Student: The target is a putative phage tail assembly chaperone from Victivallis, possibly just one domain of it: MDNHKEITLIAGDKELKFNVGISEYNRYLDEMTMTDKVVPAENFLRRTLADKAQKPLLDELCNAGLTLELAGSVIQEFRPQVTITVKK

The starting minibinder is: HIRIRRPARGPFVLTEREAEAYRRLFERYRAQAGGRLSEREVALRAIDTFVDNLGLDEAQVHDLAENFRRNPLVREHEPYVREFIRRRFQ

The two are predicted to dock like this:
Amino acid sequence: MDNHKEITLIAGDKELKFNVGISEYNRYLDEMTMTDKVVPAENFLRRTLADKAQKPLLDELCNAGLTLELAGSVIQEFRPQVTITVKK
Amino acid sequence: HIRIRRPARGPFVLTEREAEAYRRLFERYRAQAGGRLSEREVALRAIDTFVDNLGLDEAQVHDLAENFRRNPLVREHEPYVREFIRRRFQ
């Protein structure tokens, strides 16, 4: 069973929400490549975006060069839950 | 200008799935390099990608080195993590 966590980021004056579970995280880990580290991060953000109406906002932020910062921030908020669960 | 606010984090602990992902990333990149890059050069680039994609800060990368040392799957790459730290943060 895949428990999802809702993660909210504030980017400037705008709010974005992402629903992330272990399956989305594991897929992101599997997709990491050297040829383009940004594309897997964009896909991860798009897959986990809670409100699909915000897709144009997400695209705008990614086109502004913030993809890795956004993905990294979402991952950092998600990981403490994964780490705690895995230890037991 | 972007403001992303994060709570304080505890120590970074590498999961087995994350160690496996690092190993696959390294092996994939090594295959793509086709012998043009040394193991060291490939590892430094794999660590750079891993750190960037997980959003690890400097303290977490220091923890990563210790986690590599303790995990047989990635232990031989611990010196490369320490070299990455010197290049990136010094």

Tutor: All structures and binding outcomes here are computational predictions, and none has been measured.

Student: What does I4N+L25I+L54A do?

Tutor: Binder Ile4, in a loop, grazes target Ser73. Leu25 in helix 1 rests against target Met32 and Thr33, while Leu54 in helix 2 lies against target Tyr25 and hydrogen-bonds through its backbone to Gln76. Computed binding falls sharply, leaving no reliable pose. Lost hydrophobic packing may be responsible, but the mutations cannot be separated. The starting design remains the baseline.

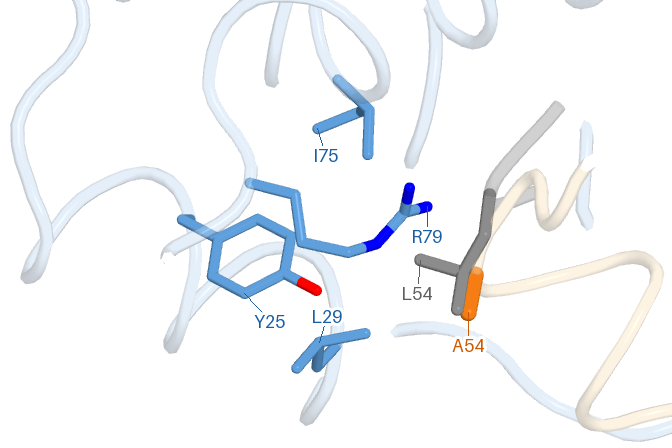
L54A near target Tyr25, Leu29 and Ile75, with the old side chain gray, the new one orange and target residues blue. Throughout, dashed lines are the polar contacts of just the one model drawn; the text counts only contacts that most of the models share.

Student: And E18V+Y29F+L56Q?

Tutor: Glu18 in helix 1 hydrogen-bonds to target Tyr25, nestles against it and Leu29, and forms a salt bridge with Arg79. Binder Tyr29 touches target Met34, and loop residue Leu56 brushes target Gln76. The variant is predicted to destabilize the complex. Phe29 and Gln56 keep similar contacts, but Val18 holds none steadily, making it the likeliest cause.

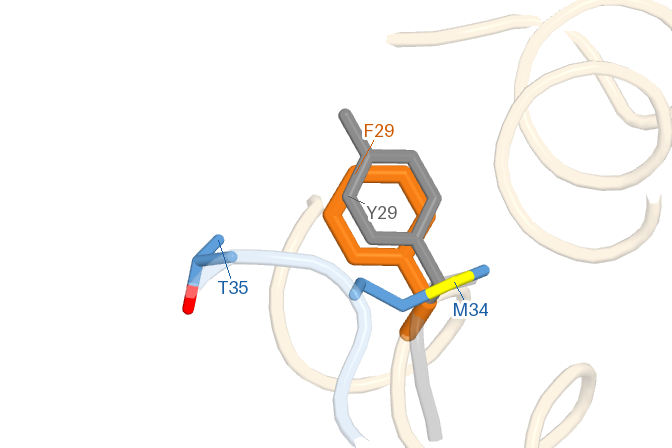
Y29F beside target Met34 and Thr35.

Student: What about R45Q+T49S+N53F?

Tutor: All sit in helix 2. Arg45 has no lasting contact, and Thr49 skims target Thr33, Met34 and Lys37. Asn53 touches target Tyr28 and Met32 and hydrogen-bonds to Tyr28 and the Lys37 backbone. Computed binding goes down. Ser49 meets Met34, and Phe53 adds packing with target Lys37 and Pro40 but keeps only its backbone hydrogen bond. Burial may not repay the lost polar bonds, though that mutation is not isolated.

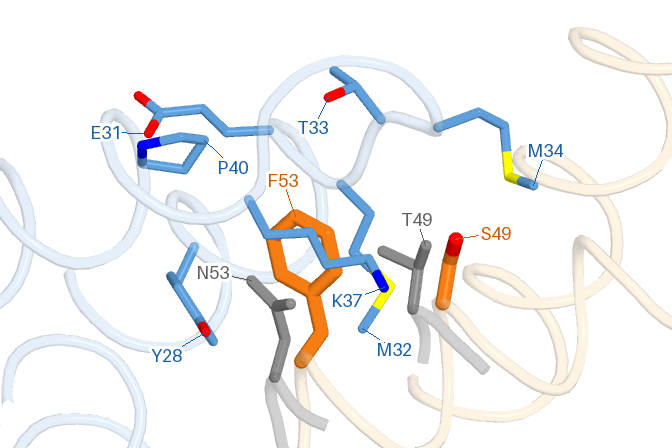
N53F and T49S among target Tyr28, Met32, Met34, Lys37 and Pro40.

Student: How does D48E fare?

Tutor: Asp48 in helix 2 forms a salt bridge with target Lys37. Predicted binding stays about level. The longer glutamate only grazes the lysine, so that bridge seems dispensable, perhaps because binder Asp52 also pairs with it.

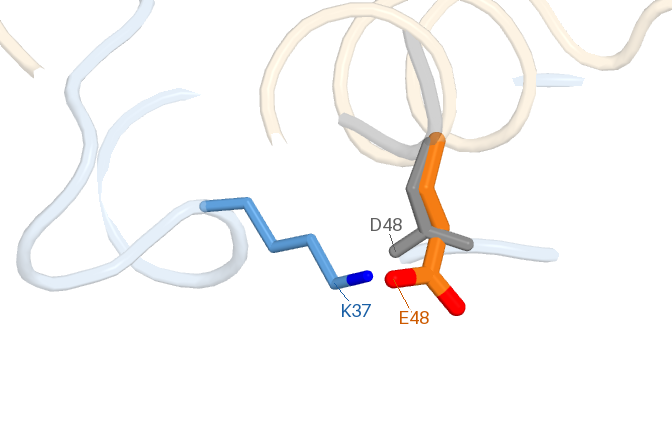
D48E next to target Lys37.

Student: And T49S alone?

Tutor: Thr49 lightly touches target Thr33, Met34 and Lys37. Computed binding hardly moves. The pose shifts, Ser49 just reaches Lys37, and binder Arg28 and Tyr29 lose their contacts with target Met32 and Met34. Gains elsewhere may compensate. The baseline is unchanged.

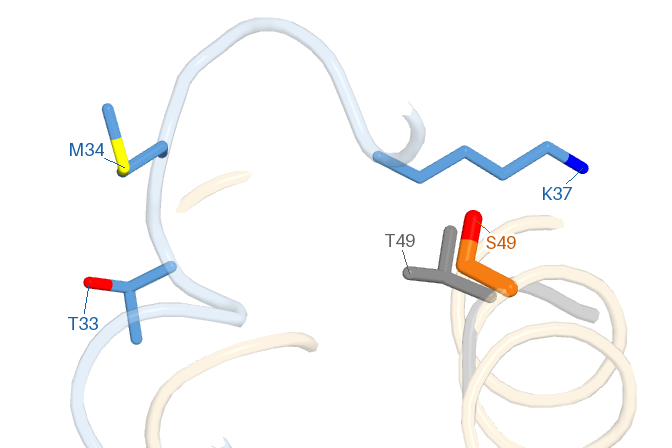
T49S near target Thr33, Met34 and Lys37.

Student: What does E18V do by itself?

Tutor: It replaces the glutamate linking target Tyr25, Leu29 and Arg79. This is predicted to destabilize the complex severely, and no dependable pose emerges. Valine can make neither the hydrogen bond nor the salt bridge, which probably explains it. Why the earlier triple variant suffers less is unclear.

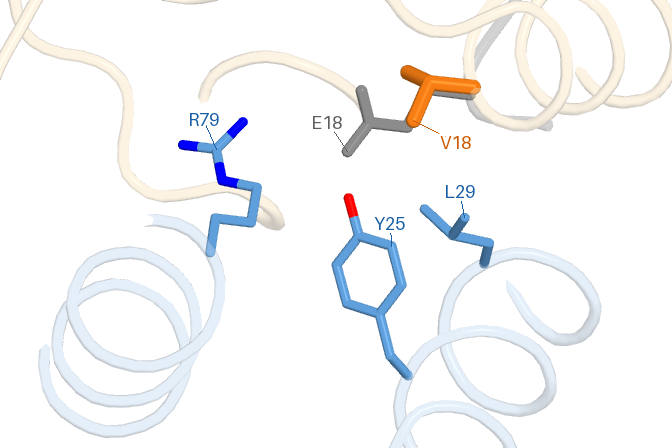
E18V facing target Tyr25, Leu29 and Arg79.

Student: What happens with L54K?

Tutor: Leu54 lies against target Tyr25, with its backbone bonded to Gln76. Computed binding drops steeply, with no trustworthy placement for the binder. Lysine likely puts a charge where hydrophobic packing is needed, close to the target's positive Arg79.

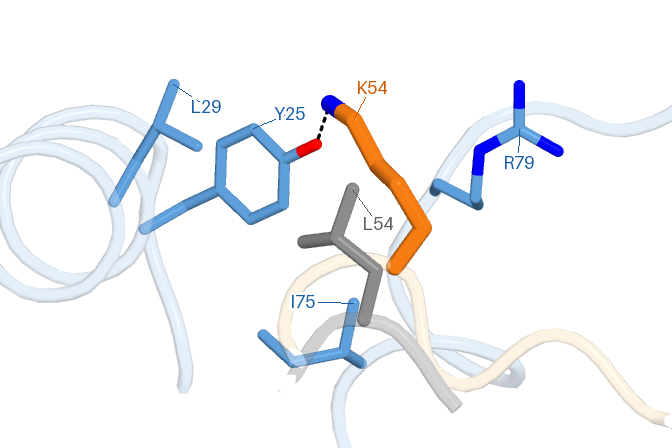
L54K among target Tyr25, Leu29, Ile75 and Arg79.

Student: And V13L?

Tutor: Val13, in the loop before helix 1, makes a backbone hydrogen bond to target Arg79. The mutation is predicted to destabilize the complex. Leucine keeps that bond and adds contact with target Val82, so the contacts do not explain the loss.

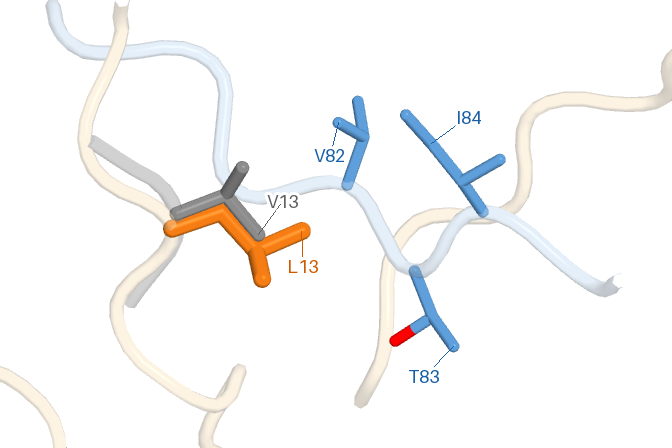
V13L alongside target Val82, Thr83 and Ile84.

Student: How about T49I?

Tutor: Thr49 has only its glancing contacts with target Thr33, Met34 and Lys37. Computed binding is essentially unchanged. Isoleucine settles against Met34 and Lys37, but extra hydrophobic bulk apparently earns little here. The starting design is still the baseline.

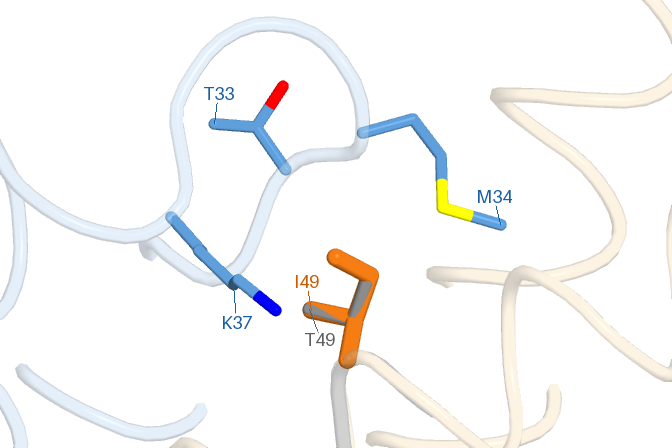
T49I beside target Thr33, Met34 and Lys37.

Student: What comes of I4D+P7H+Y29E?

Tutor: Ile4 brushes target Ser73, loop residue Pro7 has no steady partner, and Tyr29 leans on target Met34. Computed binding goes up, and this becomes the baseline. Asp4 and His7 make no lasting contact, while Glu29 both touches Met34 and hydrogen-bonds to its backbone. The pose shifts, bringing binder Arg45 against Met34 and Thr49 against Lys37. The new bond is a plausible cause, but this variant alone cannot assign credit.

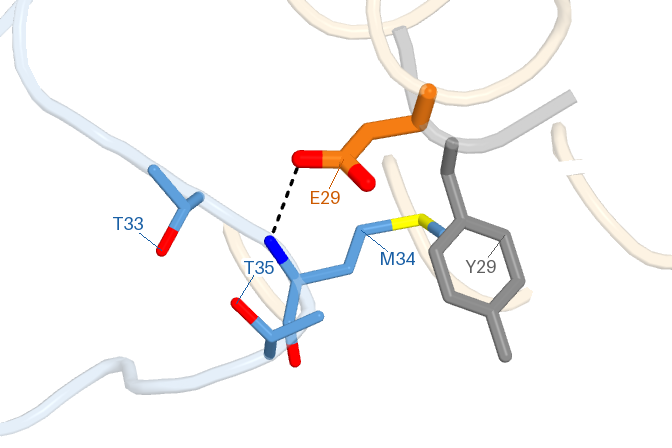
Y29E by target Thr33, Met34 and Thr35.

Student: What if E29Y restores the tyrosine?

Tutor: That replaces the glutamate bonded to the backbone of target Met34. Down goes computed binding. Tyrosine still touches Met34, but the hydrogen bond and binder Arg45's contact disappear. This isolates a contribution from Glu29, probably because its carboxylate can accept a bond from the target loop's backbone NH.

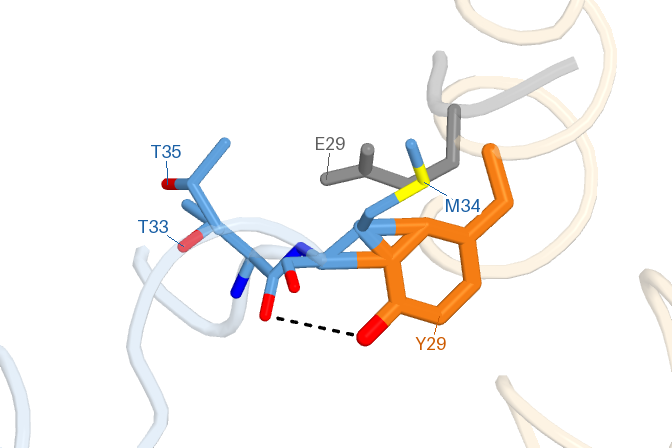
E29Y by target Thr33, Met34 and Thr35.

Student: And the reversion D4I?

Tutor: Asp4 has no stable target contact. The predicted complex is about as stable as before. Isoleucine rests against target Ser73 to no evident benefit, suggesting position 4 contributes little to the earlier gain. The baseline keeps Asp4.

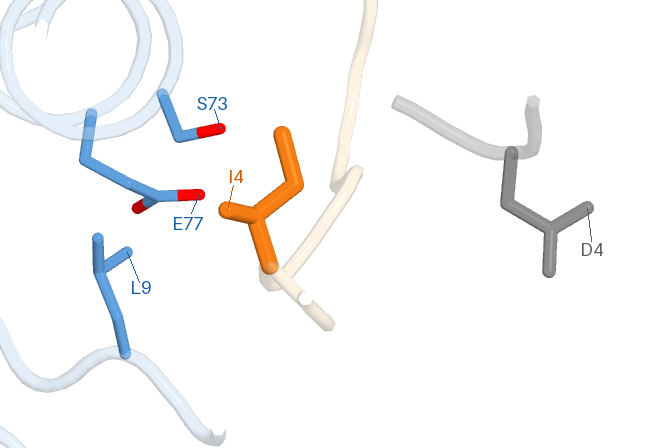
D4I near target Leu9, Ser73 and Glu77, with the old binder laid onto the new pose.

Student: What does E18D do?

Tutor: Glu18 bonds to target Tyr25 and Arg79 and touches Leu29. Computed binding holds roughly steady. Aspartate gives up the Leu29 contact but preserves the hydrogen bond and salt bridge. Set beside valine, this suggests the carboxylate matters more than side-chain length.

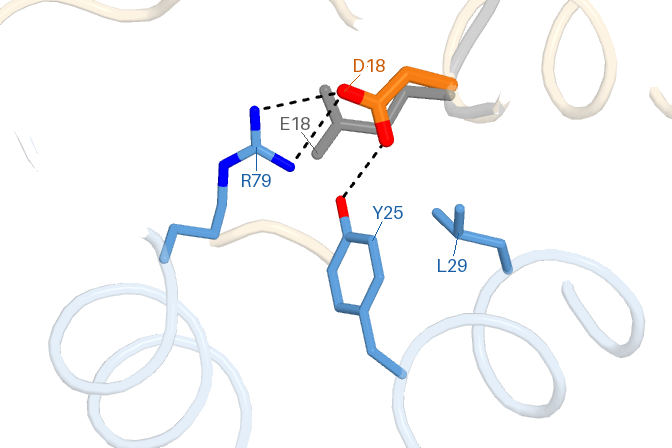
E18D facing target Tyr25, Leu29 and Arg79.

Student: What about R5K+R17A+R24L?

Tutor: In this baseline, loop residue Arg5 pairs with target Glu77. Arg17 and Arg24 in helix 1 both form salt bridges with target Asp30, and Arg17 also touches target Asn26. A large destabilization is predicted, with no credible pose. Lysine keeps position 5 positive, so stripping Asp30 of both partners is the likelier cause, though no single mutation can be blamed.

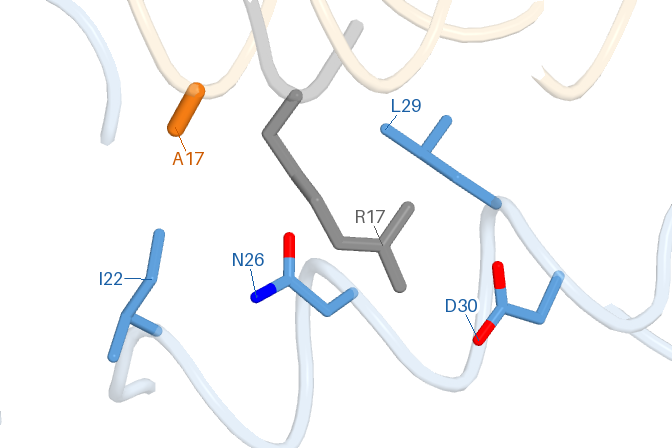
R17A near target Ile22, Asn26, Leu29 and Asp30.

Student: And F12M?

Tutor: Loop residue Phe12 lies against target Arg79. There is little difference in computed binding. Methionine only skims the arginine, so the aromatic ring seems optional. The baseline stands.

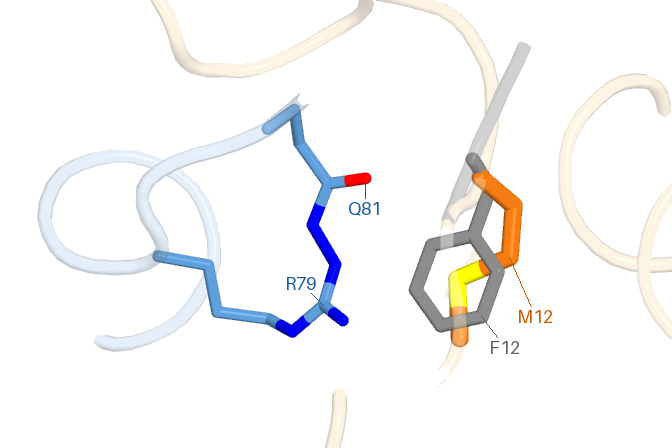
F12M beside target Arg79 and Gln81.

Student: How does T49S behave on this baseline?

Tutor: Thr49 now sits against target Lys37. The mutation is predicted to stabilize the complex and is carried forward. Ser49 hydrogen-bonds to the backbone of target Thr33 and Met34. Binder Leu25 regains contact with target Met32, while binder Phe50 loses it. The same mutation is neutral on the starting design, so the pose that comes with I4D+P7H+Y29E may be what lets the small hydroxyl side chain reach this loop.

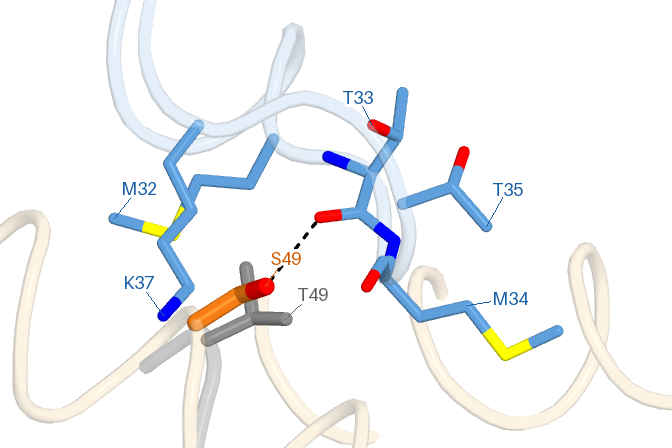
T49S against target Met32, Thr33, Met34 and Lys37.

Student: Which design is best overall?

Tutor: The one carrying I4D+P7H+Y29E+T49S, whose computed binding is far above that of the start: HIRDRRHARGPFVLTEREAEAYRRLFERERAQAGGRLSEREVALRAIDSFVDNLGLDEAQVHDLAENFRRNPLVREHEPYVREFIRRRFQ

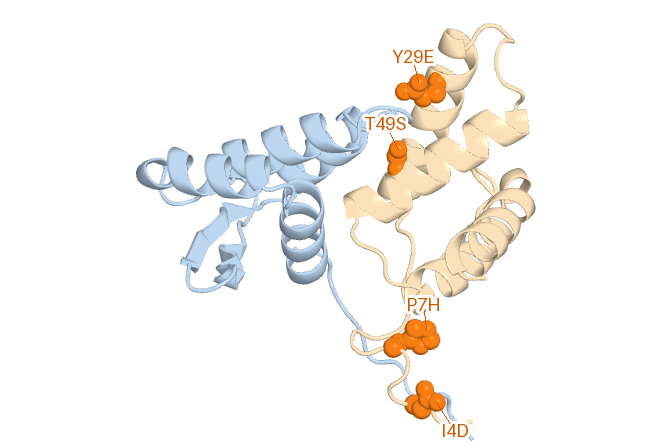
The whole final complex, with the target pale blue, the binder pale orange and side chains that differ from the start as orange spheres.

Student: So what does this target want from a binder?

Tutor: The predictions favor a carboxylate at binder position 18, either Glu or Asp, joining target Tyr25 and Arg79. They also favor hydrophobic Leu54 against target Tyr25, Met32 and Ile75. Along the target loop from Met32 to Met34, they reward backbone hydrogen bonds from Glu29 and, in the shifted pose, Ser49.

With evidence only from combined mutations, they support keeping Arg17 and Arg24 opposite target Asp30, Leu25 against target Met32 and Thr33, and Asn53 bonded to target Tyr28 and Lys37. Binder positions 4, 12 and 48 tolerate the substitutions tried.

The predictions argue against valine at 18, lysine at 54, leucine at 13 and a return to tyrosine at 29. Added hydrophobic contact alone brings no computed gain at 13 or 49, whereas well-placed polar groups appear to pay off.